The target is a 3-keto-disaccharide hydrolase domain-containing protein from the Bacteroidota/Chlorobiota group: MQTNFKYALLLFLAFGLSNLVSAQKMDNEKNEDWISLFNGKNLDGWKVGNHADTFSVSDGAIKVAGPTAHLFYEGELENHDFTNFEFKATVMTKPGANSGIYIHTAYQEDGWPSQGYEVQVNNSQEDWKRTGSLYGIVDIRETYVKDNEWYTEYIKVEGKRIIVKINDIVTVDYTEPDNPKRGEGEKNRVLGSGTFALQGHDPGSVVFYKDIRVRLLP

The starting design is a 64-residue minibinder: PELSEEQAERMLKLIKEYQMRRDEGGPDEDVPDELVPFEGMTDQELRSLSAALLQRLAELKAAR

Here is the predicted structure of the unmutated complex.
């Protein structure tokens, strides 16, 4: 090894770009290099349309409490345009709360984000689609976590595949088909690229989000 | 006229029943009469209606 430094250097350079990329990809899959999307202090890098008072920061967490609104990531990482990634957040619902985490979405001043997918947060509200549903696509009836308890919501997007985990439980393993069938007004419920958003559903839906992180995939 | 608490709660129950029936594969053409007003609504539209009803309930509770 030491006696072949020139040979090792040539192999490294010739092996270089492809294998450095491959090695870094492998390291990222096994490495704990999560990047924070939330600073724990304020909403810098996030944008709300109307009803900005629905979102605030309390004790290191985003508090969601108020009229319908959505909080969009608009920070500098990837120019807030993510394609393949692992995402996780630590979430707590108060009783009766509904919320959600959008992926591959885009800023929208009012209403419900029409682009991308939503991963549901709902442990006890009247809507039967429970935490860990891919909302309206692969819906979960069973509740794996309780109100007033912190849990991890994990979302992986790689190519056409979406994996959702609630703590260690896989709730969704969905591969988007070519030309997926979508109802009227839901044609943009497809994978592509975009940002993340957190849902404020209604004034009775109080939810907390912390430790919001992403790990990029090629 | 504004919905009463009872009317808002009833409508939320009906929306839930419609969504469950639709998601279990029932055709729209066999929808019970009480669920007919929700036929053809998207999940987003049903959610918007549910959120408006929950907002109304919150207002009524605050007024007590």
């Amino acid at each position: 090894m030491q006696t072949n430094f020139k040979y090792a250097l040539l192999l490294f350079l010739a092996f270089g770009l492809s294998n450095l990329v491959s090695a870094q990809k492998m390291d990222n899959e096994k490495n704990e290099d999560w990047i924070s999307l939330f600073n724990g202090k304020n909403l810098d890098g996030w944008k709300v349309g109307n009803h900005a008072d629905t979102f605030s920061v309390s004790d290191g967490a985003i508090k969601v409490a108020g009229p319908t609104a959505h909080l969009f990531y608009e920070g500098e990482l990837e120019n807030h345009d993510f394609t393949n990634f692992e995402f996780k957040a630590t979430v707590m619902t108060k009783p009766g709360a509904n919320s959600g985490i959008y992926i591959h979405t885009a800023y929208q001043e009012d209403g419900w984000p029409s682009q991308g997918y939503e991963v549901q947060v709902n442990n006890s509200q009247e809507d039967w689609k429970r935490t860990g549903s891919l909302y309206g696509i692969v819906d979960i009836r069973e509740t794996y976590v309780k109100d007033n308890e912190w849990y991890t919501e994990y979302i992986k997007v790689e190519g056409k595949r979406i994996i959702v985990k609630i703590n260690d439980i896989v709730t969704v393993d969905y591969t988007e088909p070519d030309n997926p069938k979508r109802g009227e007004g839901e044609k943009n419920r497809v994978l592509g690229s975009g940002t993340f958003a957190l849902q404020g559903h209604d004034p009775g839906s109080v939810v907390f989000y912390k430790d919001i992180r992403v790990r990029l995939l090629p | 006229p504004e919905l009463s608490e009872e009317q808002a709660e009833r409508m939320l129950k009906l929306i839930k029943e419609y969504q469950m029936r639709r998601d279990e594969g029932g055709p729209d053409e066999d929808v019970p009469d009480e669920l007919v007003p929700f036929e053809g609504m998207t999940d987003q539209e049903l959610r918007s209606l549910s959120a408006a009803l929950l907002q109304r309930l919150a207002e009524l509770k605050a007024a007590r």

The site is mostly loops. On the binder's third helix, Gln44, Arg47, Ser48 and Ala51 gather around target Trp112, Arg47 pairs with target Glu118, and Leu54, Gln55 and Ala58 cover target Asp202 and Pro203. The binder's first helix meets target Trp128, Lys129 and Arg141. All structures and outcomes here are computed, so experiments could tell a different story.

## Mutant 1: Q55T

Q55T scores above the starting design and becomes the baseline. Both glutamine and threonine rest against target Pro203, so the contacts don't explain the gain. A shorter side chain may give up less freedom to make the same contact.

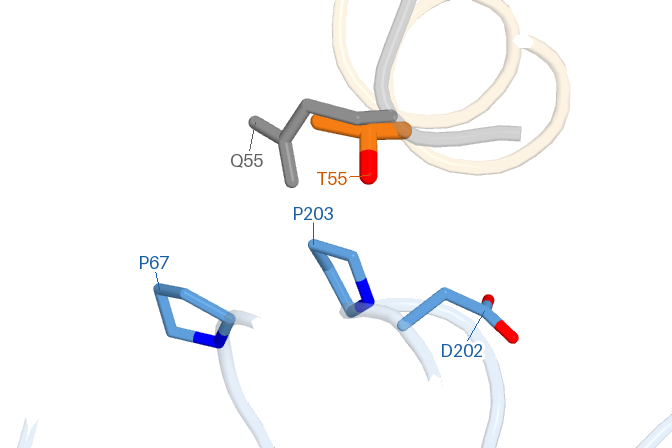
Q55T beside target Asp202 and Pro203, with the old side chain gray, the new one orange and target residues blue. Each close-up shows one of several predicted models, with close polar atoms joined by dashes; some don't hold up in repeat predictions, and the text doesn't count them.

## Mutant 2: T42K+T55H

T42K+T55H is predicted to bind worse and is dropped. In the baseline, loop residue Thr42 grazes target Glu184 and Thr55 lies on target Pro203. The mutant cannot be placed reliably, and either change could be responsible.

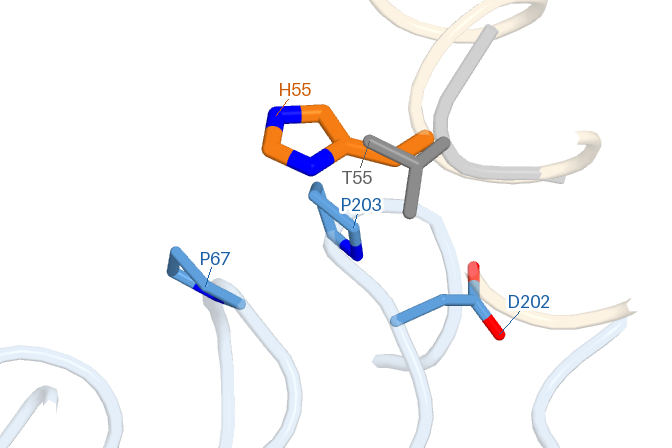
T55H near target Pro67, Asp202 and Pro203.

## Mutant 3: A51V

A51V leaves predicted affinity about the same, so Ala51 stays. Valine keeps alanine's contact with target Trp112 and also reaches His201 and Asp202. There seems to be room for its extra methyl groups, but little reward for filling it.

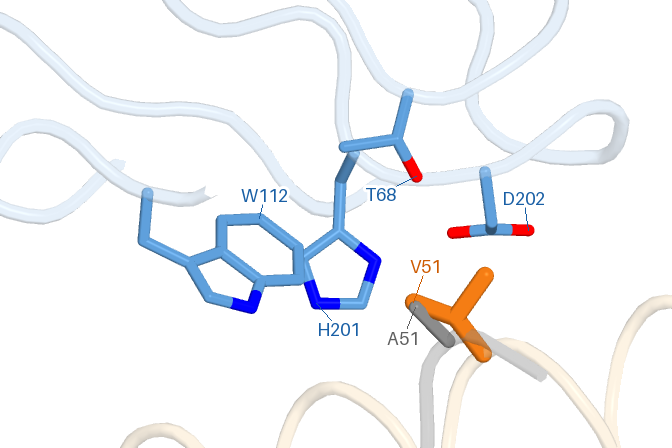
A51V among target Trp112, His201 and Asp202.

## Mutant 4: Q19I

Q19I scores level with the baseline and is not kept. On the first helix, Gln19 only brushes target Asp127, Trp128, Lys129 and Tyr135, and isoleucine brushes just Trp128. Shifts elsewhere may cancel out: for example, binder Asp43 gains a salt bridge to target Lys129 while binder Glu24 loses its bridge to target Arg141.

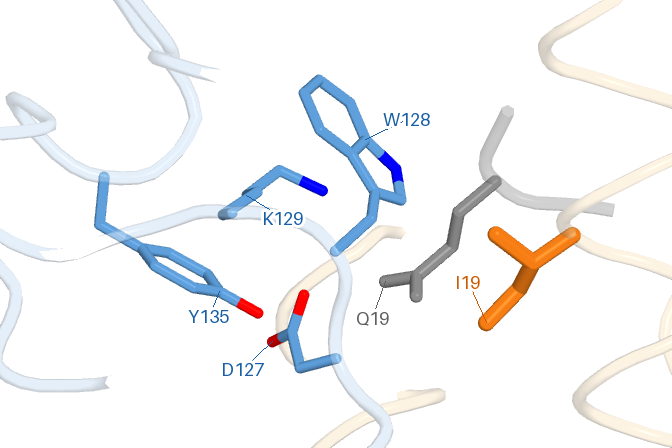
Q19I near target Asp127, Trp128, Lys129 and Tyr135.

## Mutant 5: L54R

With L54R, predicted affinity increases, giving a new baseline. Leucine lies against target Gln125 and Asp202, a polar setting for a hydrocarbon side chain. Arginine preserves that packing and adds a salt bridge to target Glu126 and a hydrogen bond to the backbone of target Gly96. Its reach and positive charge probably suit this acidic patch.

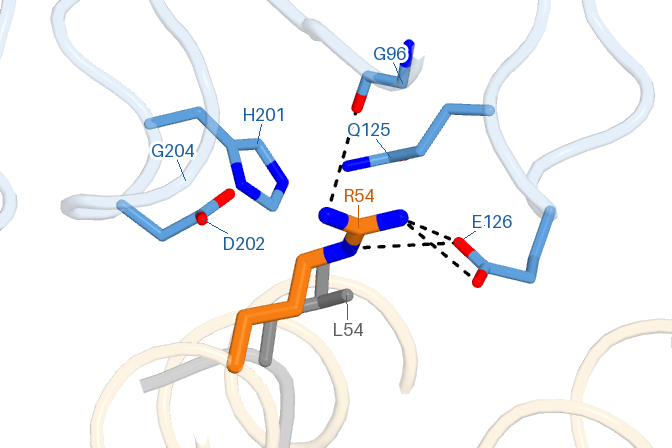
L54R with target Gly96, Gln125, Glu126 and Asp202.

## Mutant 6: E24D+Q44N

The predicted effect of E24D+Q44N is positive, and both changes carry forward. Each shortens a side chain by one methylene. Asp24 retains the salt bridge to target Arg141, while Asn44 stays against target Trp112 and adds a backbone hydrogen bond with it. That bond is a plausible contributor, though neither change is tested alone.

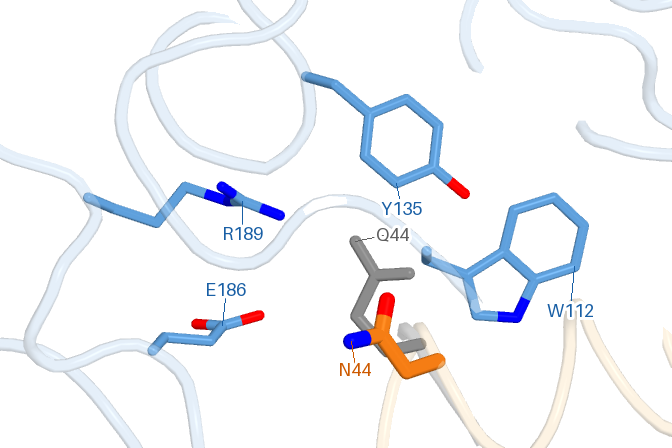
Q44N near target Trp112, Tyr135 and Glu186.

## Mutant 7: R47V

R47V scores far below the baseline and is discarded. Arg47 lies against target Trp112 and Tyr135, forms a salt bridge with Glu118 and hydrogen-bonds to Gln199. With valine, no dependable binding arrangement emerges. A short, uncharged side chain presumably cannot reach past the aromatic rings to those polar partners on the target's strands.

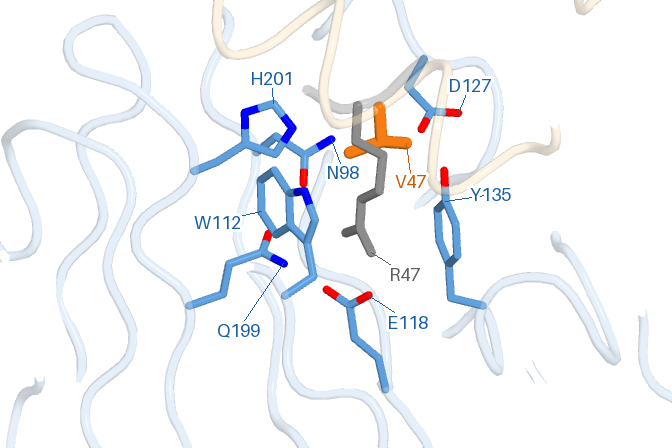
R47V among target Trp112, Glu118, Tyr135 and Gln199.

## Mutant 8: N44M+R54F+A58L

Predicted affinity is much lower for N44M+R54F+A58L, so the baseline stands. Before the changes, Asn44 contacts target Trp112, Arg54 pairs with both target Glu126 and Asp202, and Ala58 skims target Pro203. Phenylalanine cannot form those salt bridges, which is a likely cost. However, the mutant's placement is uncertain, and the three effects cannot be separated.

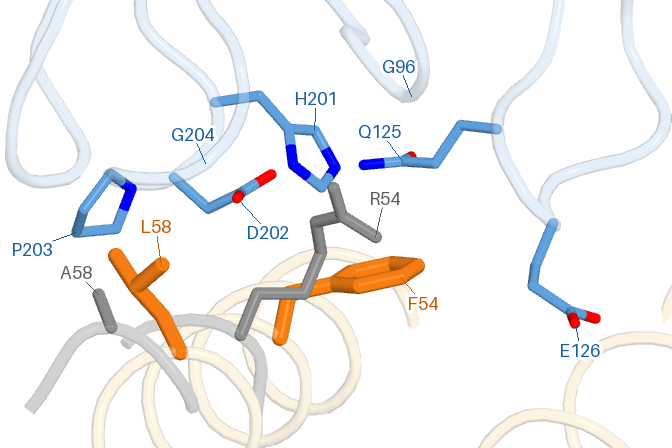
R54F+A58L near target Glu126, Asp202 and Pro203.

## Mutant 9: M20I+S50M+L60I

M20I+S50M+L60I is predicted to bind better and becomes the baseline. Ile20 sits on target Trp128 as methionine did, and position 60 has no persistent target contact either way. Ser50 hardly reaches target His201, whereas the longer Met50 settles against target Asp127. Binder Arg54 also gains a hydrogen bond to the backbone of target Gly204. These additions may help, but the credit belongs to the set.

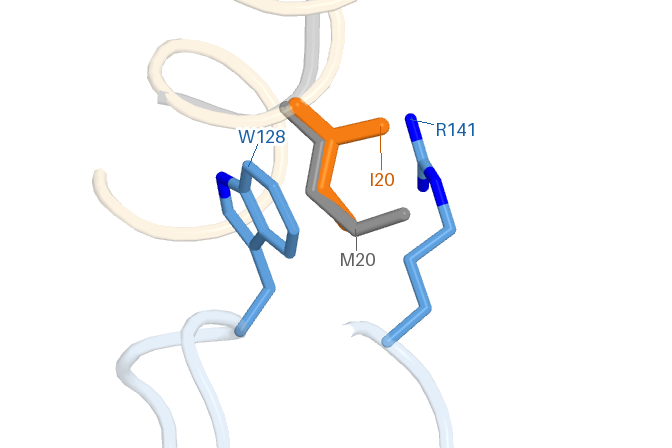
M20I beside target Trp128 and Arg141.

## Mutant 10: S48M+R54H+T55Y

S48M+R54H+T55Y has a strongly negative predicted effect and is dropped. Met48 touches target Trp112 but lacks serine's hydrogen bond to it, while Tyr55 remains on target Pro203. His54 hydrogen-bonds to target Gln125 and Glu126, but gives up arginine's salt bridges and its bonds to the target backbone. The lost polar contacts probably matter, since the packing at 54 and 55 survives.

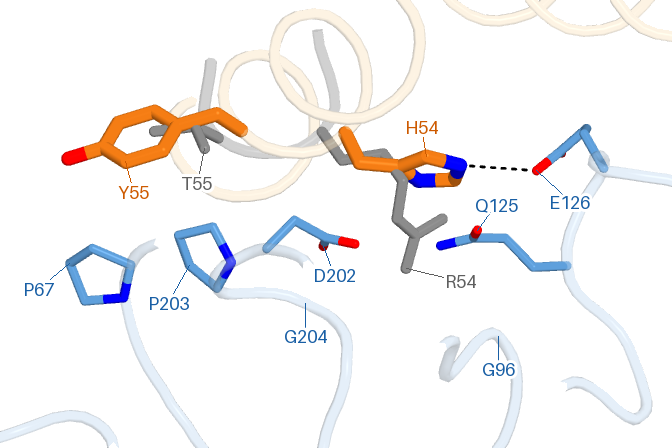
R54H+T55Y with target Gln125, Glu126, Asp202 and Pro203.

## Mutant 11: K16I+A51F+R54Y

For K16I+A51F+R54Y, predicted affinity decreases sharply, and none of the changes is kept. In the baseline, Lys16 leans on target Glu126 and Ala51 on target Trp112. The mutant has no trustworthy pose to inspect. Removing the positive charges of Lys16 and Arg54 near Glu126 could hurt, as could crowding by a phenyl ring at 51.

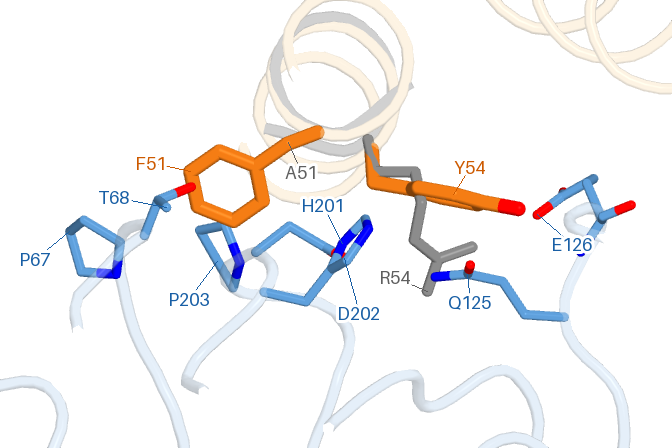
R54Y+A51F laid onto the earlier design's pose, near target Glu126, His201 and Asp202.

## Mutant 12: R47T

R47T is predicted to bind far worse, so arginine stays. Threonine fits against target Trp112 and His201, but the links to Glu118, Gln199 and Tyr135 disappear. Together with R47V, this suggests that the position needs arginine's length and charged tip, and that a small hydroxyl is no substitute.

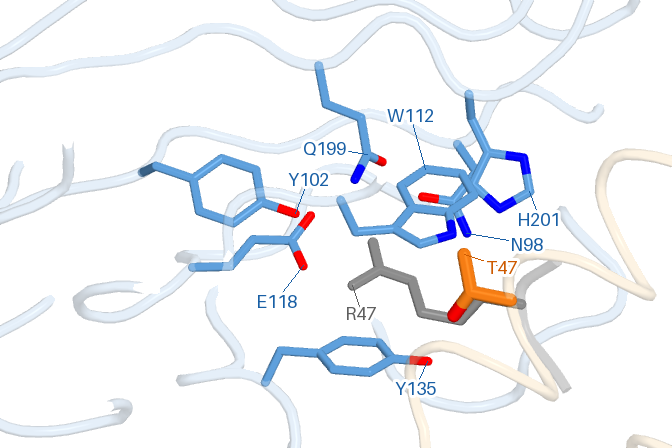
R47T among target Trp112, Glu118, Gln199 and His201.

## Mutant 13: Q19M+E39I+A58V

Predicted affinity is higher with Q19M+E39I+A58V, and all three changes enter the baseline. Val58 packs against target Pro203, which alanine only skims. Met19 makes just glancing contacts, losing the hydrogen bonds that Gln19 by now forms with target Asp127 and the Trp128 backbone. Loop position 39 has no lasting target contact before or after. Better nonpolar packing on the proline may contribute, but the contacts don't fully explain the result.

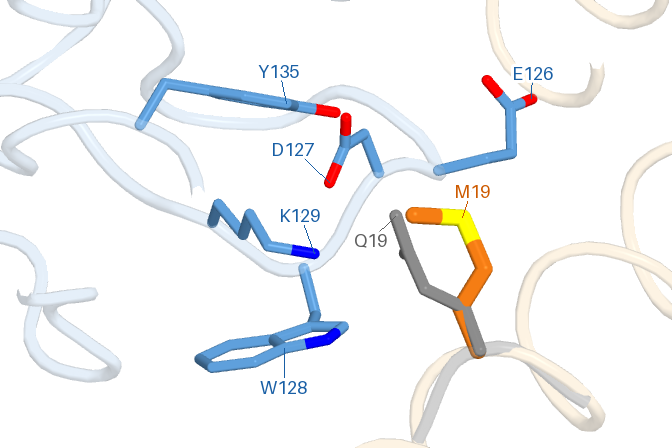
Q19M near target Asp127, Trp128, Lys129 and Tyr135.

## Mutant 14: I20M+V31I+N44D

I20M+V31I+N44D has a roughly neutral predicted effect and is not adopted. Met20 still covers target Trp128, loop position 31 makes no stable target contact, and Asp44 keeps asparagine's packing and backbone hydrogen bond with target Trp112. Binder Asp43 loses its salt bridge to target Lys129, with no evident net cost.

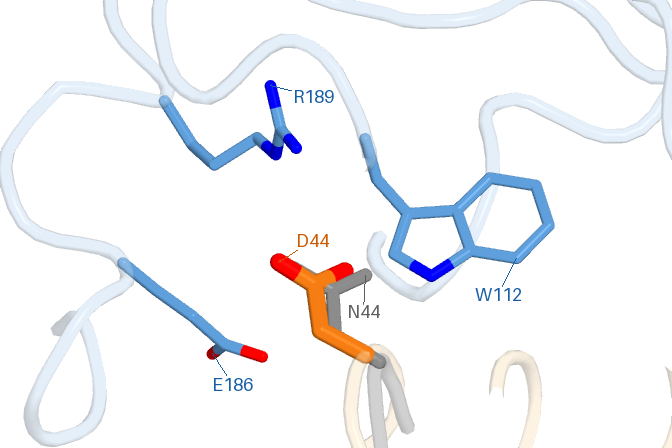
N44D near target Trp112, Glu186 and Arg189.

## Mutant 15: S48D

S48D scores about the same as the baseline, which keeps Ser48. Both side chains offer an oxygen and both residues hydrogen-bond to target Trp112, so the added charge appears to bring nothing extra.

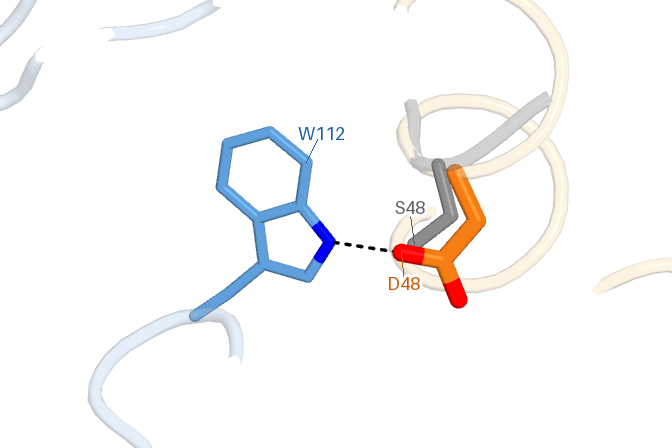
S48D beside target Trp112.

## Mutant 16: P1G

Predicted affinity is essentially unchanged by P1G, and proline stays. Neither residue engages the target consistently from the binder's N-terminus, which fits the neutral result.

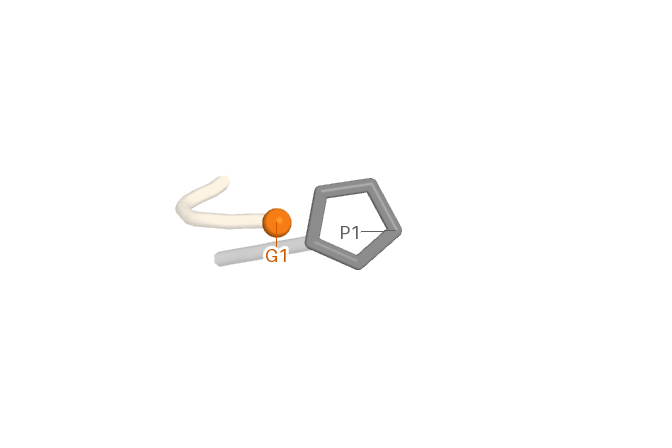
P1G, with no target residue close enough to draw.

## The best design and what the predictions favor

The best design is mutant 13, which is predicted to bind far better than the start and has a confidently modelled interface. It carries Q19M+M20I+E24D+E39I+Q44N+S50M+L54R+Q55T+A58V+L60I.

Final sequence: PELSEEQAERMLKLIKEYMIRRDDGGPDEDVPDELVPFIGMTDNELRSLMAALRTRLVEIKAAR

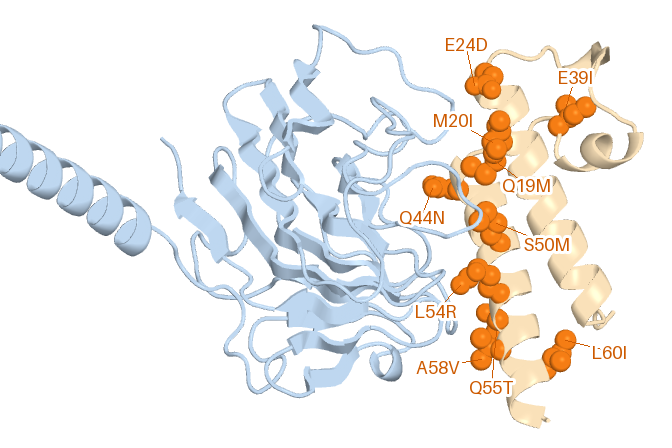
The final complex, with the target pale blue, the binder pale orange and side chains that differ from the start as orange spheres.

Above all, the predictions favor two arginines on the binder's third helix. Arg47 lies along target Trp112 and Tyr135 to reach Glu118 and Gln199. Arg54 pairs with target Glu126 and Asp202 and bonds to the backbone of Gly96 and Gly204.

Around target Trp112, the favored binder residues are compact: asparagine or perhaps aspartate at 44, a hydrogen-bonding serine or aspartate at 48, and alanine or valine at 51. Thr55 and Val58 cover target Pro203, and Met50 lies on target Glu126 and Asp127, though Val58 and Met50 are only tested in combinations. On the first helix, isoleucine or methionine at 20 suits target Trp128, while Asp23 and Asp24 complement target Lys129 and Arg141.

The clearest thing to avoid is a short, uncharged residue at 47. The predictions also disfavor trading Arg54 for an aromatic ring, or placing one at 51 or 55, although every such mutant carries other changes that may share the blame.